# Fitting a nanobody to the TPR repeat-containing protein PA0015

This site on PA0015 poses a mixed chemical problem. Its helices expose leucine, methionine and phenylalanine, while neighboring loops carry acids, amides and lysine. A binder must cover the greasy surface without stranding polar groups that lose their water. Every structure and outcome here is computed rather than measured, so real binding may differ.

Target sequence: MMIEGLEKMLAKGVDNALLRFGLGKGYLDAGDAERAAEHLQRCVEQDPKYSAGWKLLGKARQAAGDLAGARQAWEQGLATAATHGDKQAEKEMTVFLRKLDRART

Starting nanobody: EVQLVESGGGLVQAGGSLRLSCAASGFSVSNYAMDWYRQAPGKQRVVVASISVYGSTNYSNSVKGRFTISRDNAKNTVYLQMNSLKPEDTAVYYCAAFRFDEATGIFTVYWGQGTQVTVSS

In silico complex, binder last:
Amino acid sequence: MMIEGLEKMLAKGVDNALLRFGLGKGYLDAGDAERAAEHLQRCVEQDPKYSAGWKLLGKARQAAGDLAGARQAWEQGLATAATHGDKQAEKEMTVFLRKLDRART
Amino acid sequence: EVQLVESGGGLVQAGGSLRLSCAASGFSVSNYAMDWYRQAPGKQRVVVASISVYGSTNYSNSVKGRFTISRDNAKNTVYLQMNSLKPEDTAVYYCAAFRFDEATGIFTVYWGQGTQVTVSS
């Protein structure tokens, strides 16, 4: 779908949060959670207000078995969403964190 | 029809300033990530500055502290304020608009035609 085209754009010097998000989503869908997390880390560094970036970073880290990193991503994303009033993202990441806590029980 | 038109380029002496404009039509700049790129002769096009839909900005290390990207939604225009210009900043500058549709996975890119900036010693 999009991984090959997005990688070509990156190789030609295009680099922004949306390109990184697309690569992250593509690799996560393809089952490469580690590469997905690398791109999504760059995504949230480039746009810390992009709630979808934080959400997917946490999911990629979780899929890679990094539960502490998933928690950190969703906690940071929750704090950021609260700061700029993104109520939907707040609700979503609150749910993800609750599910992570329940898995300990 | 989607169009991006850059303006404000020209010849300036080192240490000077220029403000580039990117006027958009056919879409709202408020809904797109907007970037400035530059391409020096014989070199690859590289990102200089970005502003996300949410207002987050990024700059390449070579321009950080000297250049400022901004967006004016009422004028549907993006700006690049370039201060303390150096001969190394000589390039064609391009505006670009980016959108990712999370539901469909479609990545949309529009490019302008470019405007020349020449910085003389």

Numbering is sequential along each chain, not by an antibody scheme, and all mutations are in the binder.

Initially, the binder's CDR3 loop covers the hydrophobic patch around target Met9, Leu18 and Phe21. CDR2 meets target Gln46 through Tyr50, CDR1 reaches target Asn16 and Leu18, and the framework rests against target Val14. Each variant is built on and compared with the incumbent, the best design so far.

## 1. S52N

S52N, in CDR2, ranks far worse than the starting design. Binder Ser52 sits against target Asp47 and hydrogen-bonds to it. Asparagine can also donate hydrogen bonds, but may be too large here; the variant has no reliable modelled pose.

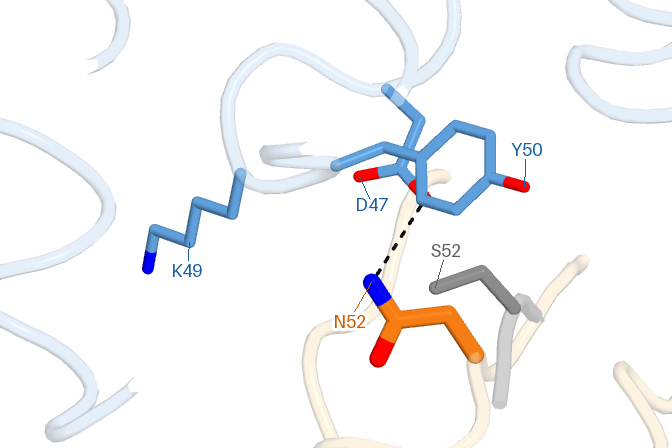
S52N beside target Asp47, Lys49 and Tyr50, with the old side chain gray, the new one orange and target residues blue. These views use one predicted model apiece and draw its polar contacts as dashes; the description keeps to bonds found in a majority of the models.

## 2. F107L

With F107L in CDR3, predicted affinity is higher, and this variant becomes the incumbent. Binder Phe107 touches target Leu6, Met9, Leu18 and Leu19. Leucine keeps all but Leu18, while binder Phe98 gains contact with target Asn16. A smaller hydrophobic side chain may let the loop settle more comfortably.

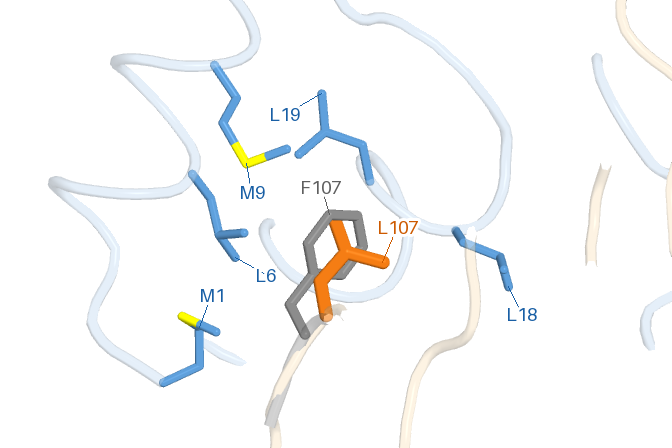
F107L among target Met1, Leu6, Met9, Leu18 and Leu19.

## 3. E102F

The CDR3 mutation E102F ranks far worse. Binder Glu102 hydrogen-bonds to target Tyr50, whereas phenylalanine brings a bulky ring with no comparable acceptor. The variant cannot be placed with confidence, so either size or lost polarity could be responsible.

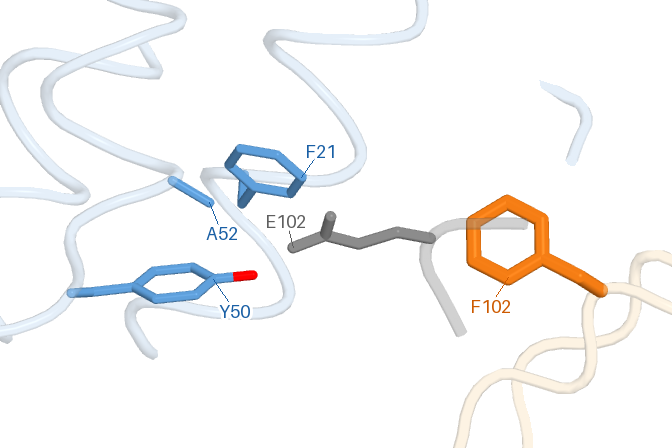
E102F laid onto the earlier design's pose, near target Phe21, Tyr50 and Ala52.

## 4. D35R and T104W

Pairing D35R in CDR1 with T104W in CDR3 gives much lower predicted affinity. Binder Asp35 hydrogen-bonds to target Asn16, while binder Thr104 has no steady partner. A long cation could disrupt that bond, but no dependable pose emerges, and neither mutation can be blamed alone.

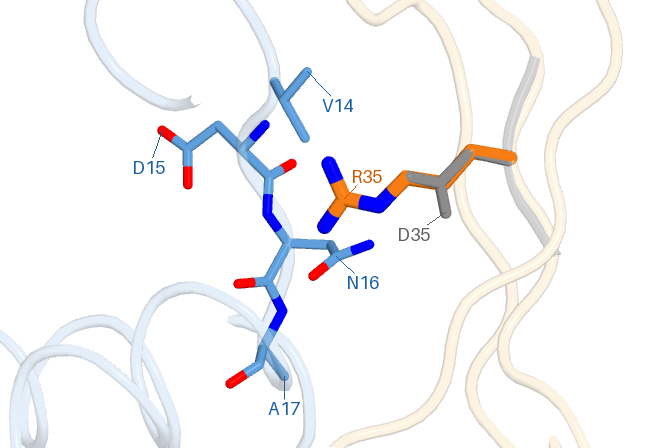
D35R overlaid on the earlier pose, with target Val14, Asp15, Asn16 and Ala17.

## 5. Y54V

Y54V, in CDR2, ranks worse than the incumbent. Binder Tyr54 lies against target Lys49 and Tyr50, and valine retains only Lys49. Its short branches probably cannot span both neighbors as a ring does.

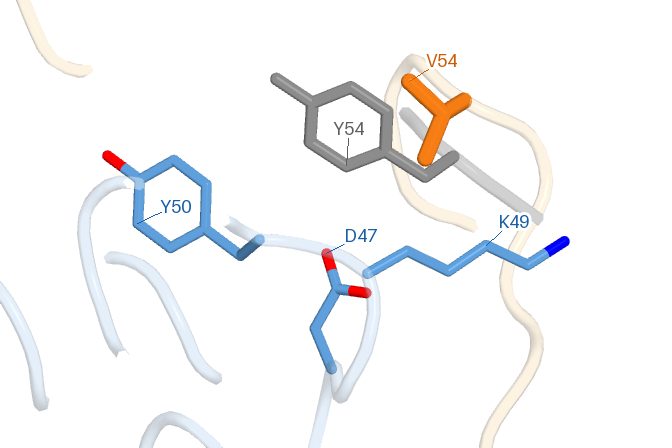
Y54V beside target Asp47, Lys49 and Tyr50.

## 6. S52T and V109K

Predicted affinity is much lower with S52T in CDR2 and V109K in CDR3. Threonine adds a methyl group where binder Ser52 bonds to target Asp47; lysine adds charge where binder Val109 grazes target Met9. Either could be disruptive, and the variant's placement is uncertain.

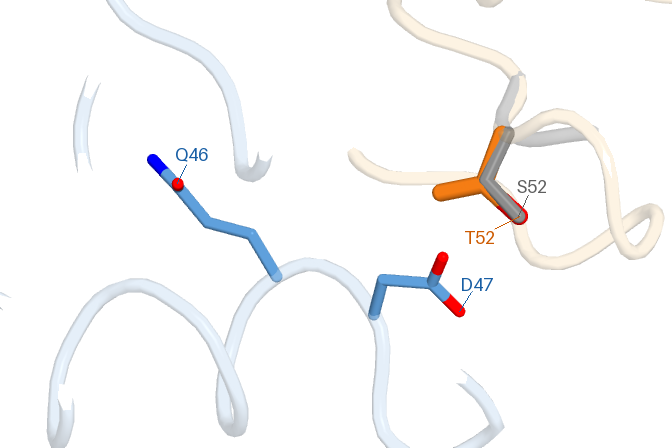
S52T superimposed on the earlier pose, beside target Gln46 and Asp47.

## 7. L107Q

The variant carrying L107Q in CDR3 ranks far worse. Binder Leu107 nestles among target Leu6, Met9 and Leu19, whereas glutamine yields no trustworthy pose. Its amide would presumably shed water without finding hydrogen-bond partners among these side chains.

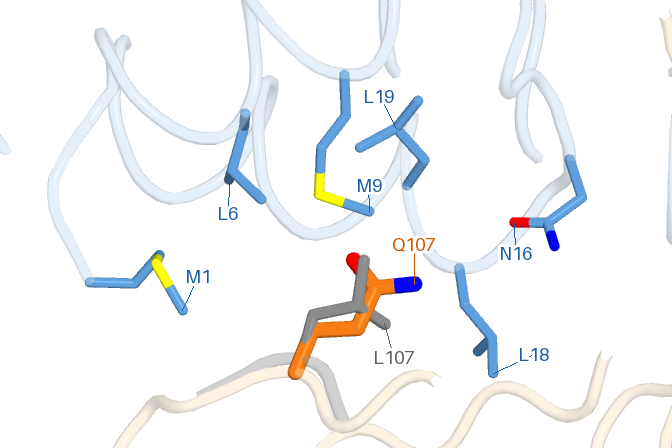
L107Q laid onto the earlier pose, among target Leu6, Met9, Leu18 and Leu19.

## 8. Y54D

Y54D in CDR2 sends predicted affinity far lower. The binder loses the ring that covers target Lys49 and Tyr50, and no convincing complex is modelled. Aspartate offers little packing surface and may be repelled by target Asp47, despite the nearby lysine.

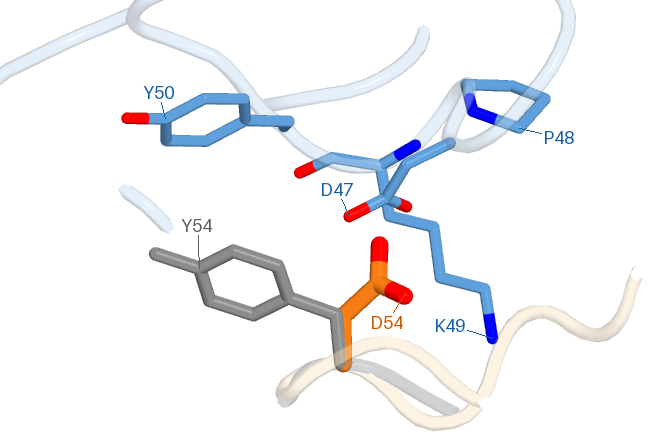
Y54D overlaid on the earlier pose, near target Asp47, Pro48, Lys49 and Tyr50.

## 9. F100Y

F100Y, in CDR3, ranks better and joins F107L in the incumbent. Binder Tyr100 keeps phenylalanine's contacts with target Leu18, Phe21 and Gly22, and also reaches target Met1. The hydroxyl's extra reach may help in this setting, though it does not establish a need for bulk.

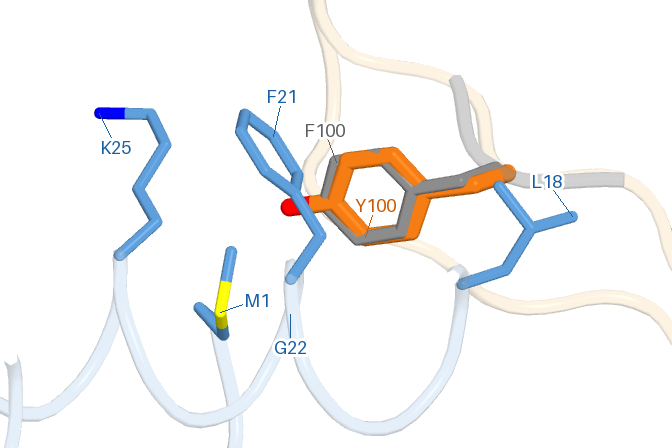
F100Y with target Met1, Leu18, Phe21, Gly22 and Lys25.

## 10. Y100L

Y100L leaves predicted affinity about unchanged, so the incumbent keeps Tyr100. Leucine holds target Leu18 and Phe21 but gives up Met1 and Gly22. Binder Glu102 gains packing against target Tyr50, and binder Leu107 against target Leu18, perhaps compensating. An aromatic ring appears dispensable here.

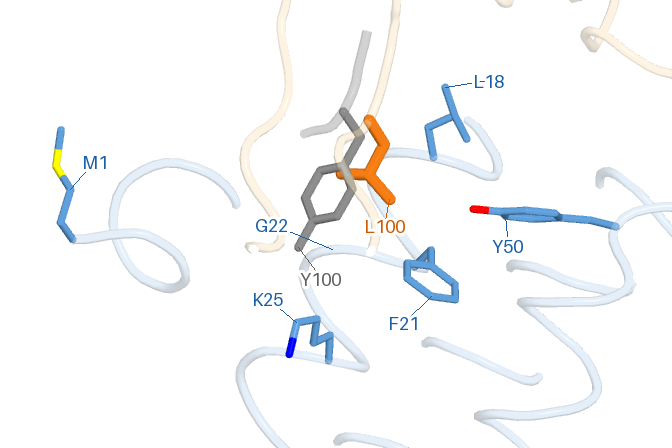
Y100L near target Met1, Leu18, Phe21, Gly22 and Tyr50.

## 11. Y100H

At the same position, Y100H ranks far worse. Of tyrosine's partners, histidine keeps only target Phe21, and binder Glu102 loses its hydrogen bond to target Tyr50. The polar imidazole may be a poor cover for target Leu18, which phenylalanine, tyrosine and leucine all touch.

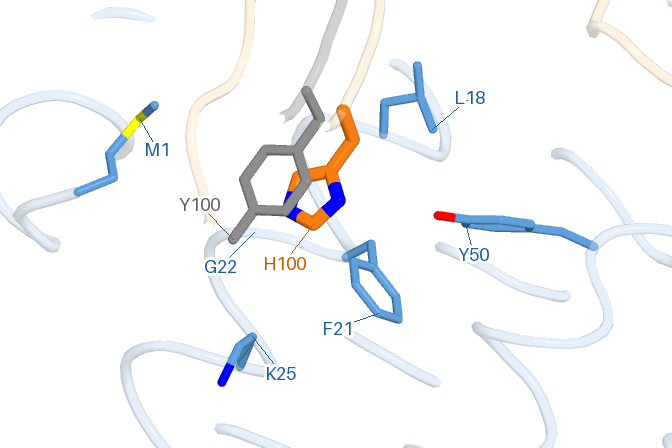
Y100H beside target Met1, Leu18, Phe21, Gly22 and Tyr50.

## 12. E102W

Predicted affinity is far lower for E102W in CDR3. The binder loses the carboxylate that accepts a hydrogen bond from target Tyr50, and its position becomes uncertain. Together with E102F, this suggests that large aromatic groups fit poorly here.

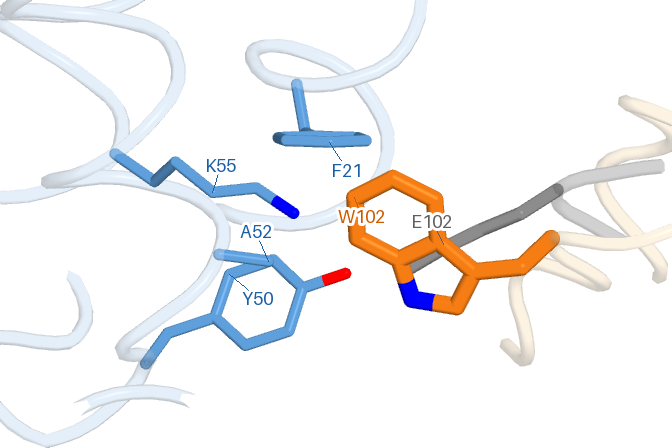
E102W superimposed on the earlier pose, with target Phe21, Tyr50, Ala52 and Lys55.

## 13. F98V

F98V, early in CDR3, ranks much worse. Binder Phe98 contacts target Val14 and Asn16; valine instead touches target Leu18, as binder Leu107 now does. The binder's framework Tyr37 also loses a hydrogen bond to the backbone of target Asp15. Removing the ring seems to leave this target loop poorly supported.

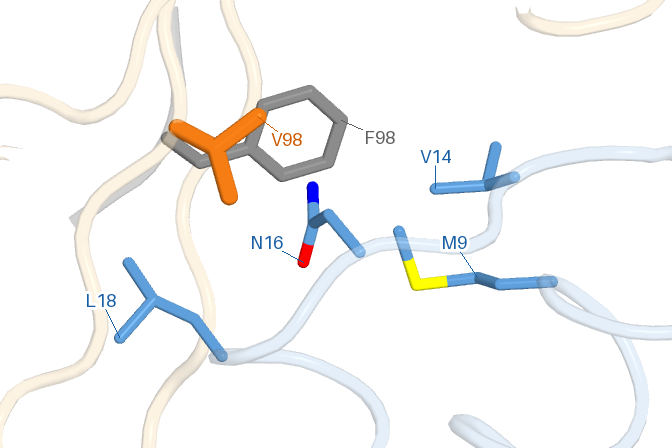
F98V among target Met9, Val14, Asn16 and Leu18.

## 14. F98Y

With F98Y, predicted affinity is much lower. Only a hydroxyl is added to the ring that meets target Val14 and Asn16, yet no reliable pose results. The space may be too tight for that group, or offer it no hydrogen-bond partner.

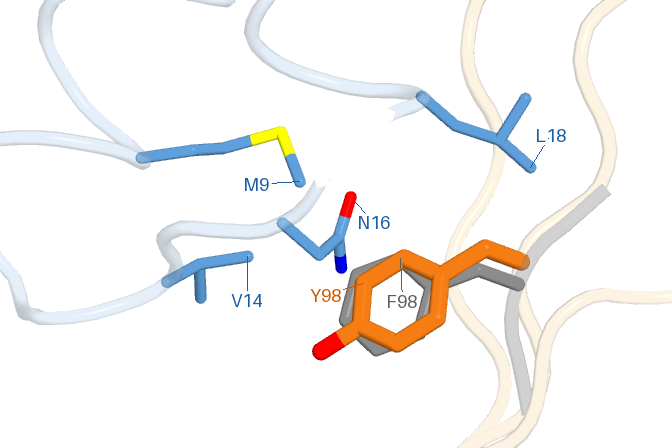
F98Y laid onto the earlier pose, near target Met9, Val14, Asn16 and Leu18.

## 15. A33L and S50T

Together, A33L in CDR1 and S50T in CDR2 rank better, and both enter the incumbent. Binder Leu33 keeps alanine's contact with target Leu18 and adds Asn16. Binder Thr50, like serine, only brushes target Asp15 and Asn16. Fuller packing is a plausible explanation, but neither mutation is tested alone.

The gain comes despite losing the hydrogen bonds from binder Tyr37 to the target's Asp15 backbone and from binder Glu102 to target Tyr50, so neither bond seems essential.

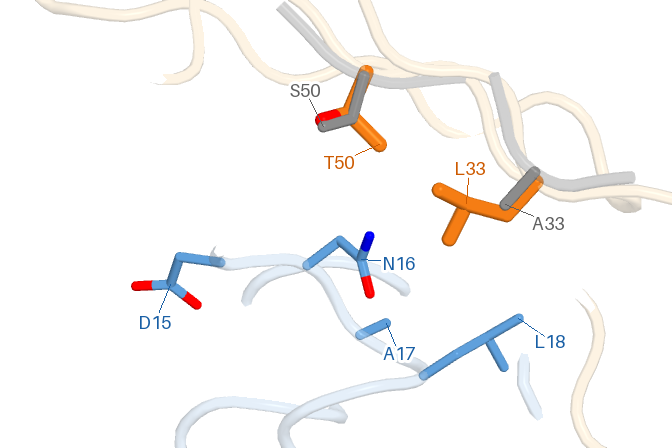
A33L and S50T with target Asp15, Asn16, Ala17 and Leu18.

## 16. F98M

The CDR3 mutation F98M ranks far worse. Methionine keeps contact with target Val14 but loses Asn16. Binder Gln44 loses its hydrogen bond to the backbone of target Lys12, and binder Leu107 leaves target Leu19.

Binder Glu102 regains its bond to target Tyr50, and binder Gly105 forms a backbone hydrogen bond with target Met1, but these apparently cannot make up for phenylalanine's rigid, flat surface.

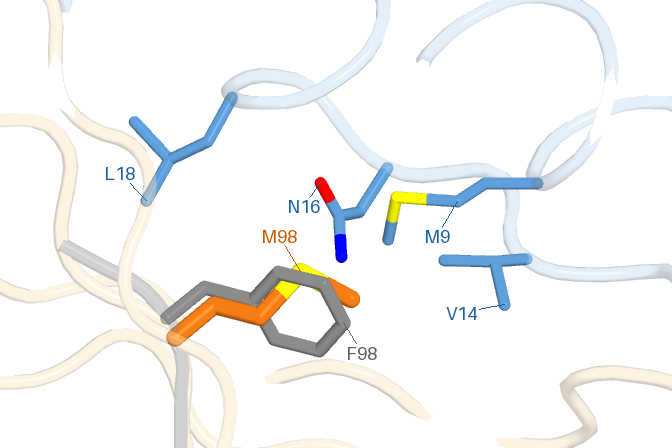
F98M beside target Met9, Val14, Asn16 and Leu18.

## 17. Y100A

Y100A in CDR3 gives higher predicted affinity and becomes part of the incumbent. Binder Tyr100 touches target Leu18, Phe21 and Gly22, while alanine retains only Leu18. Binder Glu102 now reaches target Ala52, and binder Leu107 reaches target Leu18. Trimming the side chain may let its neighbors fit more closely, at least alongside A33L and S50T.

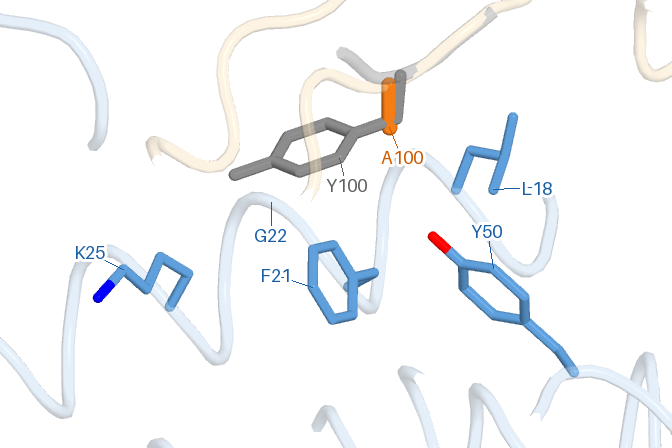
Y100A with target Leu18, Phe21, Gly22, Lys25 and Tyr50.

## What this target wants from a binder

The best design overall carries A33L, S50T, Y100A and F107L. It ranks far better than the start, and its interface is predicted with confidence.

Final sequence: EVQLVESGGGLVQAGGSLRLSCAASGFSVSNYLMDWYRQAPGKQRVVVATISVYGSTNYSNSVKGRFTISRDNAKNTVYLQMNSLKPEDTAVYYCAAFRADEATGILTVYWGQGTQVTVSS

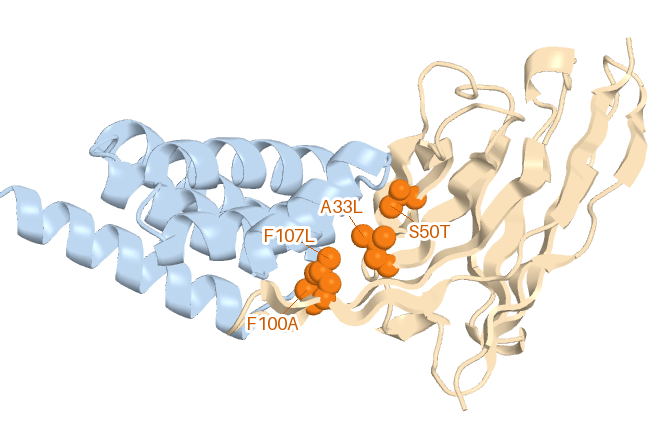
The whole final complex, with the target pale blue, the binder pale orange and side chains that differ from the start as orange spheres.

On the hydrophobic side, the predictions favor matching shape over adding bulk. Binder Phe98 covers target Val14 and Asn16, and valine, methionine and tyrosine all substitute poorly. Binder Leu107 suits target Leu6, Leu18 and Leu19 better than an aromatic ring or an amide. Binder position 100 accepts several sizes, with alanine favored in the final setting; every tolerated residue there touches target Leu18. Binder Leu33, favored together with Thr50, also covers that leucine, while framework Tyr37 and Trp111, never varied, rest on target Val14.

On the polar side, the predictions favor keeping compact hydrogen-bonding groups: binder Ser52 and Ser56 for target Asp47, binder Asn58 for the backbone of target Gln46, and binder Asp35 for target Asn16. Of these, only Ser52 is tested alone. Binder Tyr54 supplies a broad ring for target Lys49, Tyr50 and His84, and binder Glu102 provides an acceptor for target Tyr50.

In the binder, the predictions argue against enlarging Ser52, shortening Tyr54 or making it acidic, replacing Phe98, and placing histidine at 100, a large aromatic at 102 or a polar amide at 107.